Target, the PTS EIIB type-3 domain-containing protein from Enterococcus: MEKVVFIDRSTLAGSLIKIFARNIQLLSEDQISVTVVTPERLANYRFAQEKLVLVDPLLSLTDPMIKQAIPPRIKRLSFPVNHYSGMNTEAILELIQQA

Starting nanobody: EVQLVESGGGLVQPGGSLRLSCAASGFTFTNYVMAWYRQAPGKGRELVAGILNIGLAAYADSVKGRFTISRDNAKNTLYLQMNSLRPEDTAVYYCAARPSLTTDDDDELHWGQGTLVTVSS

Structure prediction before any mutation:
Amino acid sequence: MEKVVFIDRSTLAGSLIKIFARNIQLLSEDQISVTVVTPERLANYRFAQEKLVLVDPLLSLTDPMIKQAIPPRIKRLSFPVNHYSGMNTEAILELIQQA
Amino acid sequence: EVQLVESGGGLVQPGGSLRLSCAASGFTFTNYVMAWYRQAPGKGRELVAGILNIGLAAYADSVKGRFTISRDNAKNTLYLQMNSLRPEDTAVYYCAARPSLTTDDDDELHWGQGTLVTVSS
């Protein structure tokens, strides 16, 4: 089981990031575990063996402190905007698998 | 060649308004996340607002409720409507573009030359 973290700018239960998280776990048949973290929770989040952090693309622009809260040993990327806006779960799954 | 040309800066009194424009050329505008940054004298450059190709926008806390970022994808133009201006908004304002298909947060931003906004009584 691979662990990934999605950083979500929204506290809403139905955000795009949360929908991606659910769909990735379903599409990967639970081989990928996704934890969704908001910026407010990130400062106290304990990273362990996570393969990758994917960040909401607007949050990457608006909050430069996000990078400082993620240990340098963990790969950090932003969601590609076209896949984010088009809800392309399969493209995000492929990005995670190849990271 | 990527080109970003800002306009609309000037001198305005506190409480006033300005609308900045950024004309973009040399790239497919809808493949880029667009943003406004500003740099006050003696300070580092800071994000003001950013906007995705689909129109979703985010703002620095210091400008929320006063500034509105928008883009016209048909005209390859980015805008910043600045209302209720304060002396601390005095800065050079820069248009910036980042490719929207990249996943690397450290990718180079493309910058315009800047337009000066001075808020003074």

The site on the target included a largely nonpolar helical patch (P57, L58, L61, T62), a strand (R76 to S78) and the stretch after it, through S85. The binder's V33 (CDR1), L47 (framework), L52 and A58 (CDR2) covered the patch, while its CDR3 residues D105 and D106 formed salt bridges with target R76 and K67, respectively. All structures and effects on binding here were computed predictions, not measurements.

Round 1. Predicted affinity after D104L stood above that of the starting design. In CDR3, the aspartate had only grazed target L77. The leucine lay against target V55, R76 and L77, and its backbone hydrogen-bonded to K67 and R76. Binder T102 also paired with the backbone of target S78. Covering nonpolar surface and pairing with the strand apparently outweighed losing the D106 salt bridge and a hydrogen bond from D105 to target S78. This design became the reference, the best so far and the base for further changes.

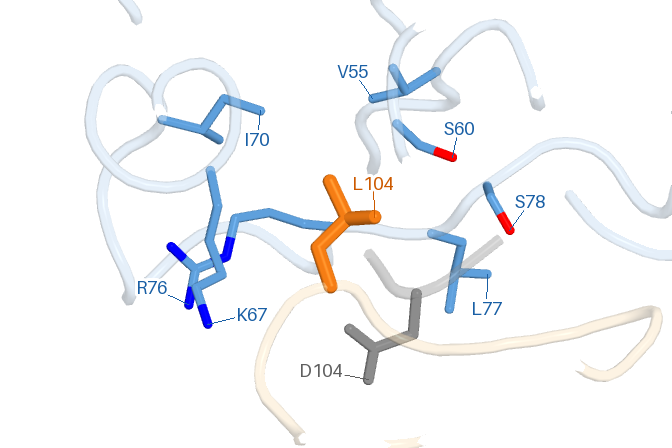
D104L beside target V55, R76 and L77, with the old binder laid onto the new pose (old side chain gray, new orange, target residues blue). Each close-up shows one of several predicted models, with close polar atoms joined by dashes; some don't hold up in repeat predictions, and the text doesn't count them.

Round 2. L101V — computational call: about the same as the reference. The CDR3 leucine had rested on target L77 and P80, whereas the shorter valine found no consistent partner, suggesting that those contacts contributed little. L101 was kept.

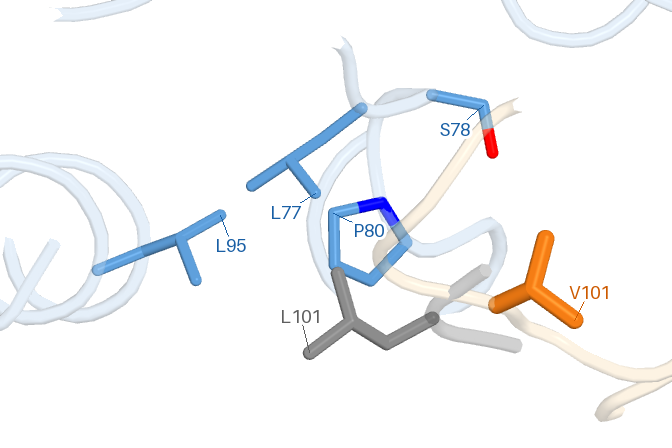
L101V with target L77, P80 and L95.

Round 3. Assessed R98D with L109K; the binder was predicted to underperform the reference. In CDR3, R98 had hydrogen-bonded to target S60 and leaned on L61, but the aspartate scarcely reached L61. Binder position 109 only brushed L61 either way. Losing the arginine seemed the likelier cause, though the changes were not separated. Neither was kept.

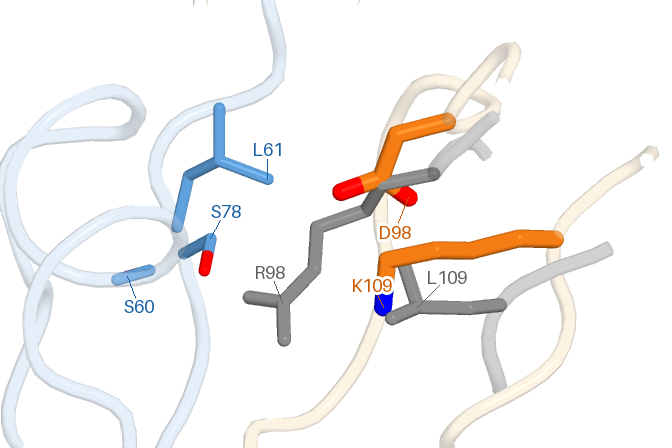
R98D and L109K near target S60 and L61.

Round 4. Following T103K and L104W, the modelled complex was less stable. Binder position 103 still touched target L77. The tryptophan met target V55, S60, I66 and K67, but gave up the leucine's contacts with R76 and L77 and its backbone hydrogen bonds. Its bulk may have pushed CDR3 off the strand, although the lysine could have contributed. The pair was dropped.

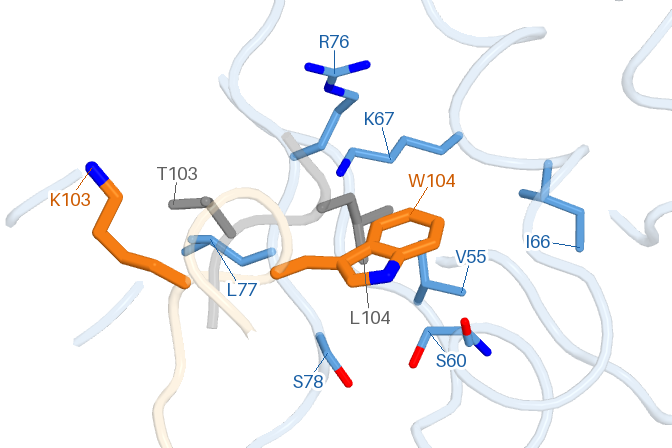
L104W and T103K among target V55, I66, K67 and L77.

Round 5. Introduced into CDR2, L52N and A57T gave a predicted affinity that was severely compromised. L52 had covered target P57, L58 and Y84, while A57 lay at the fringe of target R9 and L58. The new binder could not be placed reliably, leaving no contacts to explain the result. The reference stood.

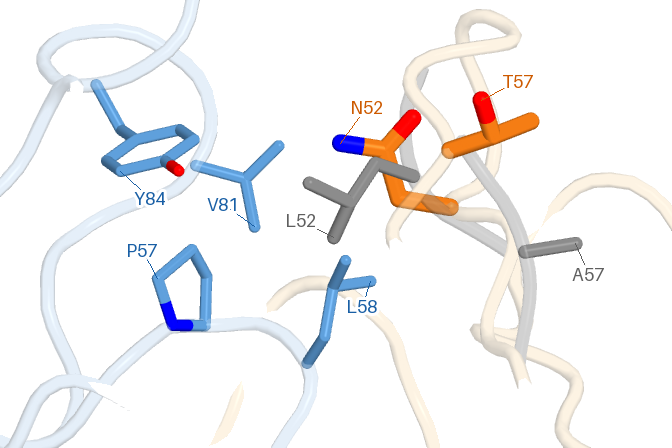
L52N and A57T with target P57, L58 and Y84.

Round 6. I54H left predicted affinity about unchanged. Both side chains sat against target S85, so this CDR2 contact appeared to accept a polar ring as readily as an aliphatic group. I54 stayed.

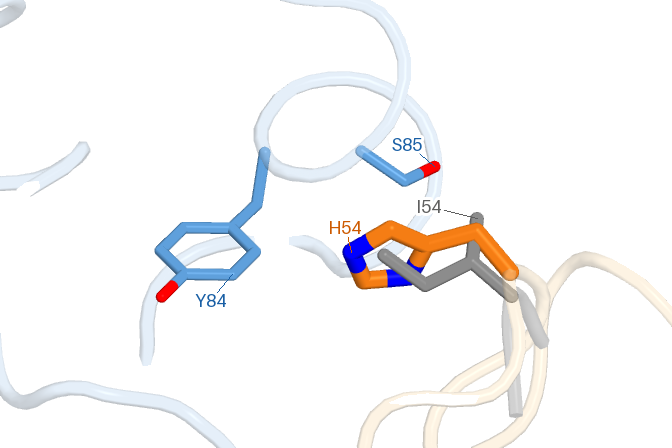
I54H beside target Y84 and S85.

Round 7. Computed affinity after L52D and A58V stood above that of the reference. In CDR2, the alanine had hardly reached target R9, L58 and T62, and the valine settled against them. The aspartate held target L58 but let go of P57 and Y84, which binder V33 and I54 picked up. Binder N53 traded a hydrogen bond with target S85 for one with the V81 backbone. Better filling by valine and the rearrangement around D52 were both plausible causes. The two changes were carried forward.

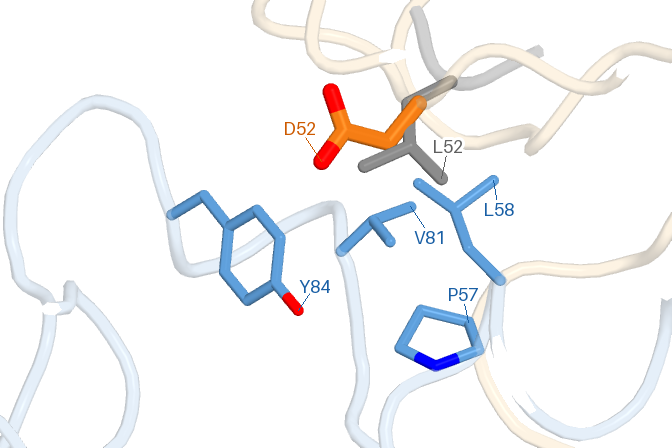
L52D with target P57, L58, V81 and Y84.

Round 8. Y32W with L101P — computational call: better. In CDR1, either aromatic residue only skimmed target V81. The proline kept target P80 and released L77 and L95. Next to it, binder S100 lost a hydrogen bond to target N82, but met P57 and hydrogen-bonded to S78 and the F79 backbone. Proline may have stiffened CDR3 in a shape that positioned the serine, though its effect was not isolated. Both changes entered the reference.

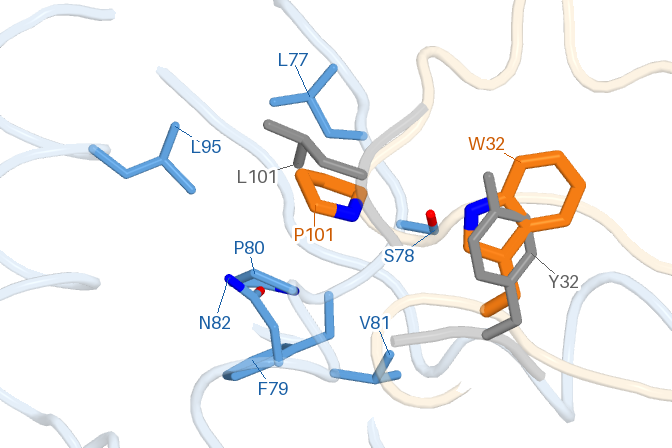
L101P and Y32W along target L77 to N82.

Round 9. Assessed S100Q; the binder fell far short of the reference in the prediction. The serine had fitted against target P57 and V81, hydrogen-bonding to S78 and the backbones of F79 and V81. Glutamine retained only nonpolar contact with V81. Although polar too, it was probably too long for such closely spaced partners. S100 stayed.

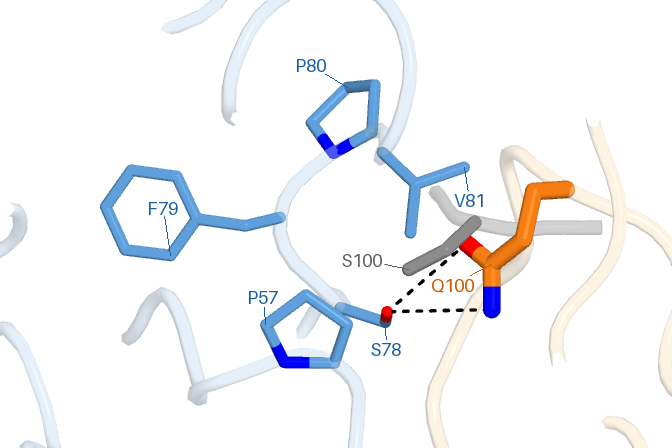
S100Q beside target P57 and S78 to V81.

Round 10. Following L56G, the complex was predicted to be more stable. This CDR2 position was marginal to target R9 and L58 before and after, and binder V58 lost its contact with R9. The contacts did not explain the gain; glycine's backbone freedom was one possibility. G56 joined the reference.

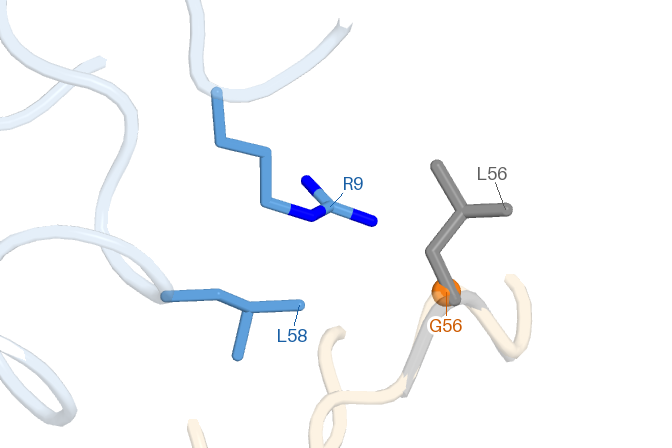
L56G near target R9 and L58.

Round 11. Introduced into the binder, L104I gave a much lower predicted affinity. Isoleucine kept the leucine's target neighbors and added S78, but the backbone hydrogen bond to target K67 passed to binder D105. Binder S100 lost its contact with target P57 and its backbone bond to V81. Branching close to the backbone may have distorted CDR3, so hydrophobicity alone seemed insufficient. L104 was retained.

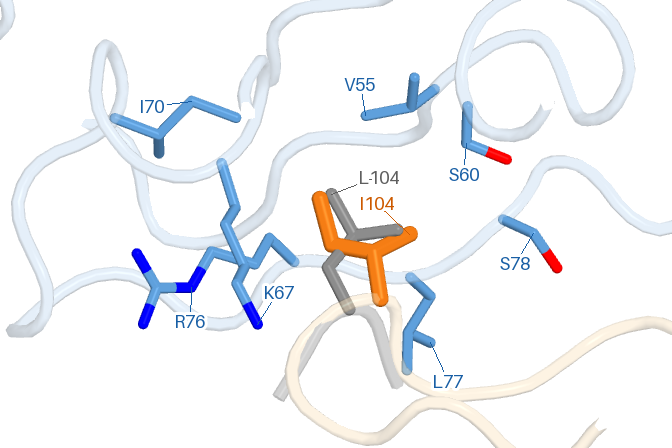
L104I among target V55, K67, R76 and L77.

Round 12. Together, R98G and L104D lowered predicted affinity sharply. Glycine lacked the arginine's hydrogen bond to target S60, and the aspartate kept only L77 of the leucine's target partners. The binder shifted, with its L47 leaving target L61 and its D52 leaving L58. Removing both CDR3 footholds probably drove the movement. Neither change was kept.

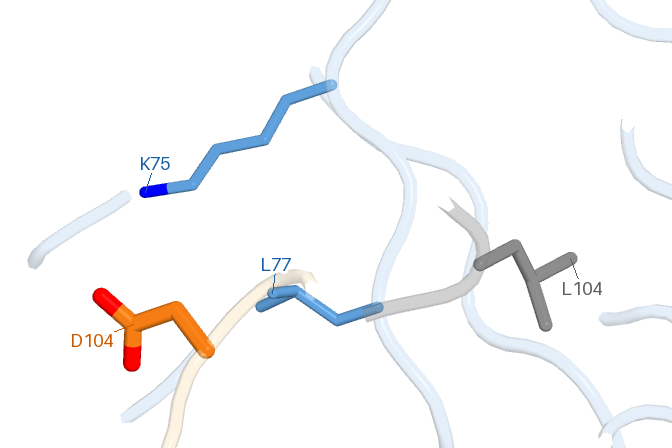
L104D near target K75 and L77, with the old binder laid onto the new pose.

Round 13. Expected affinity after P101E stood far below that of the reference. Proline had rested on target P80, while glutamate only skirted S78, P80 and L95. Binder S100 lost the very contacts it had acquired in round 8, supporting the idea that proline positioned its neighbor. P101 stayed.

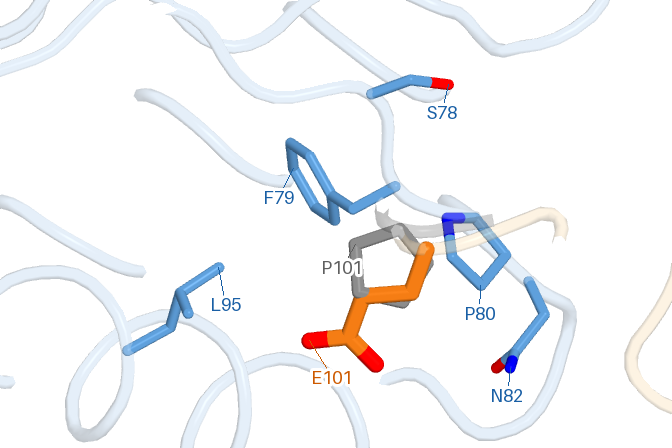
P101E with target S78, P80 and L95.

Round 14. I54M with S100Y — computational call: far worse. Methionine preserved the isoleucine's contacts with target Y84 and S85. Tyrosine lay on target P80 with none of the serine's hydrogen bonds, and binder L47, D52 and N53 lost contacts too. Given round 9, excess size at position 100 was the likelier cause. Both changes were discarded.

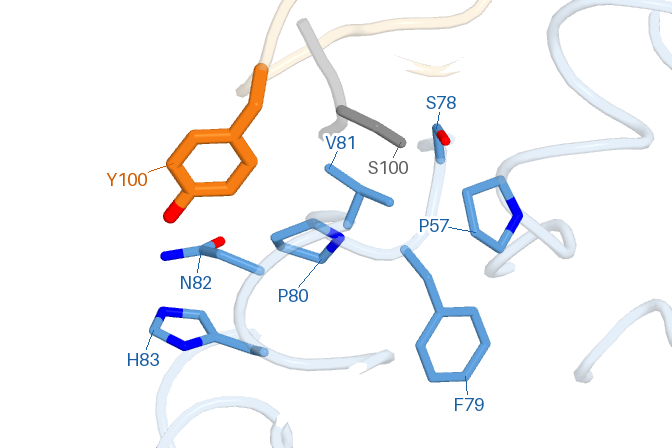
S100Y beside target P57 and S78 to H83.

Round 15. Assessed V58F; the modelled binder greatly underperformed the reference. Phenylalanine touched target L58 and T62 just as valine had, but binder S100 lost target P57 and its backbone bond to V81. The larger ring in CDR2 may have nudged the binder enough to unseat CDR3. V58 was kept.

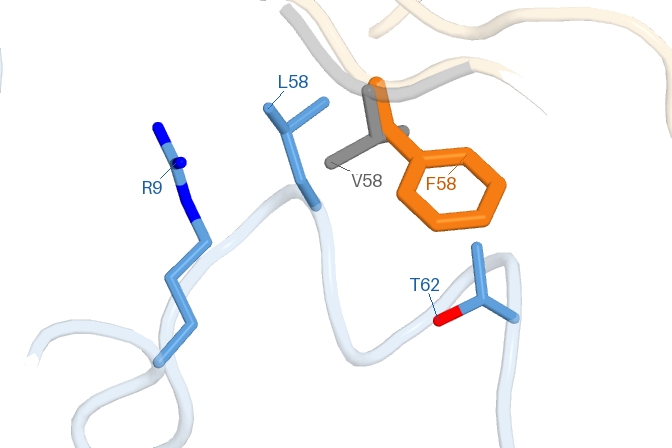
V58F with target R9, L58 and T62.

Round 16. Following R98N, the computed complex was much less stable. Asparagine came only loosely near target S60 and L61, without the arginine's hydrogen bond to S60. Binder D52, N53 and I54 also lost interactions with target L58, V81 and Y84, respectively. Arginine's reach seemed to steady more than its own contact, and it stayed.

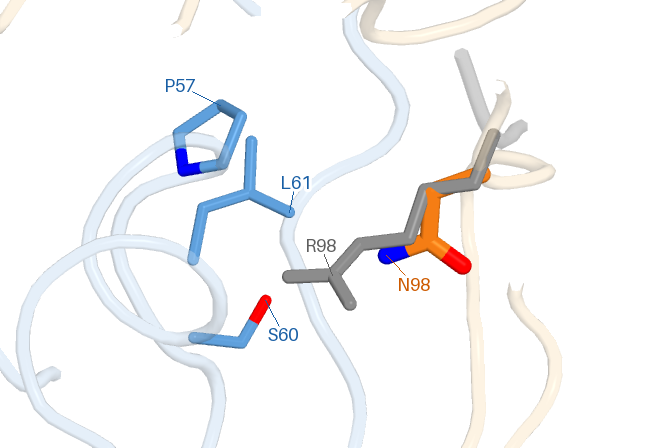
R98N near target P57, S60 and L61.

Round 17. Introduced into the binder, V58K gave a predicted affinity that was heavily compromised. Lysine kept target L58 but lost T62. Binder D52 gained a salt bridge with target R9, yet S100 and L104 lost backbone bonds to target V81 and K67. A long, charged side chain appeared a poor fit for this mostly nonpolar spot. The reference stood.

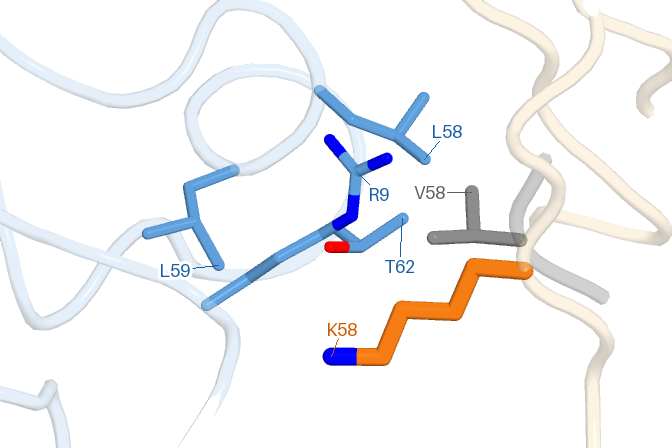
V58K with target R9, L58, L59 and T62.

The best design came from round 10 and carried Y32W, L52D, L56G, A58V, L101P and D104L. It was predicted to bind far better than the start, with a confidently modelled interface.

Final sequence: EVQLVESGGGLVQPGGSLRLSCAASGFTFTNWVMAWYRQAPGKGRELVAGIDNIGGAVYADSVKGRFTISRDNAKNTLYLQMNSLRPEDTAVYYCAARPSPTTLDDDELHWGQGTLVTVSS

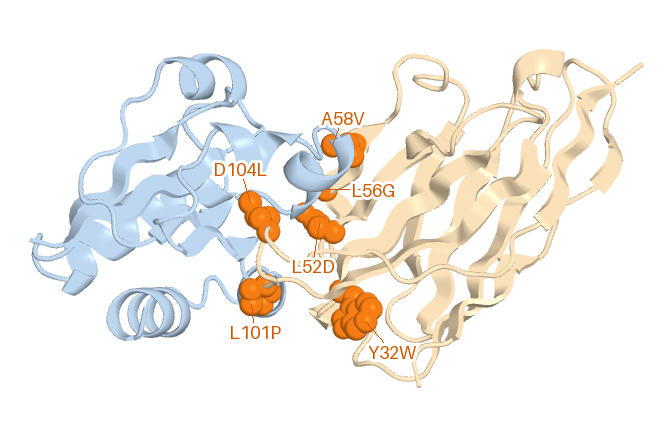
The final complex, with the target pale blue, the binder pale orange and the side chains that differ from the start as orange spheres.

The predictions favored a binder whose CDR3 paired backbone to backbone with the target between R76 and V81. That loop did best with leucine at 104 against target V55 and L77, a small hydrogen-bonding serine at 100, proline at 101 on target P80, and arginine at 98 reaching target S60. Over the helical patch, they favored a compact nonpolar valine at binder 58, tested together with aspartate at 52, alongside the unchanged V33 and L47. Glycine was preferred to leucine at 56, and 54 tolerated histidine. They disfavored larger residues at 100, glutamate at 101, shorter residues at 98, aromatic or charged residues at 58, and aspartate, isoleucine or probably tryptophan at 104.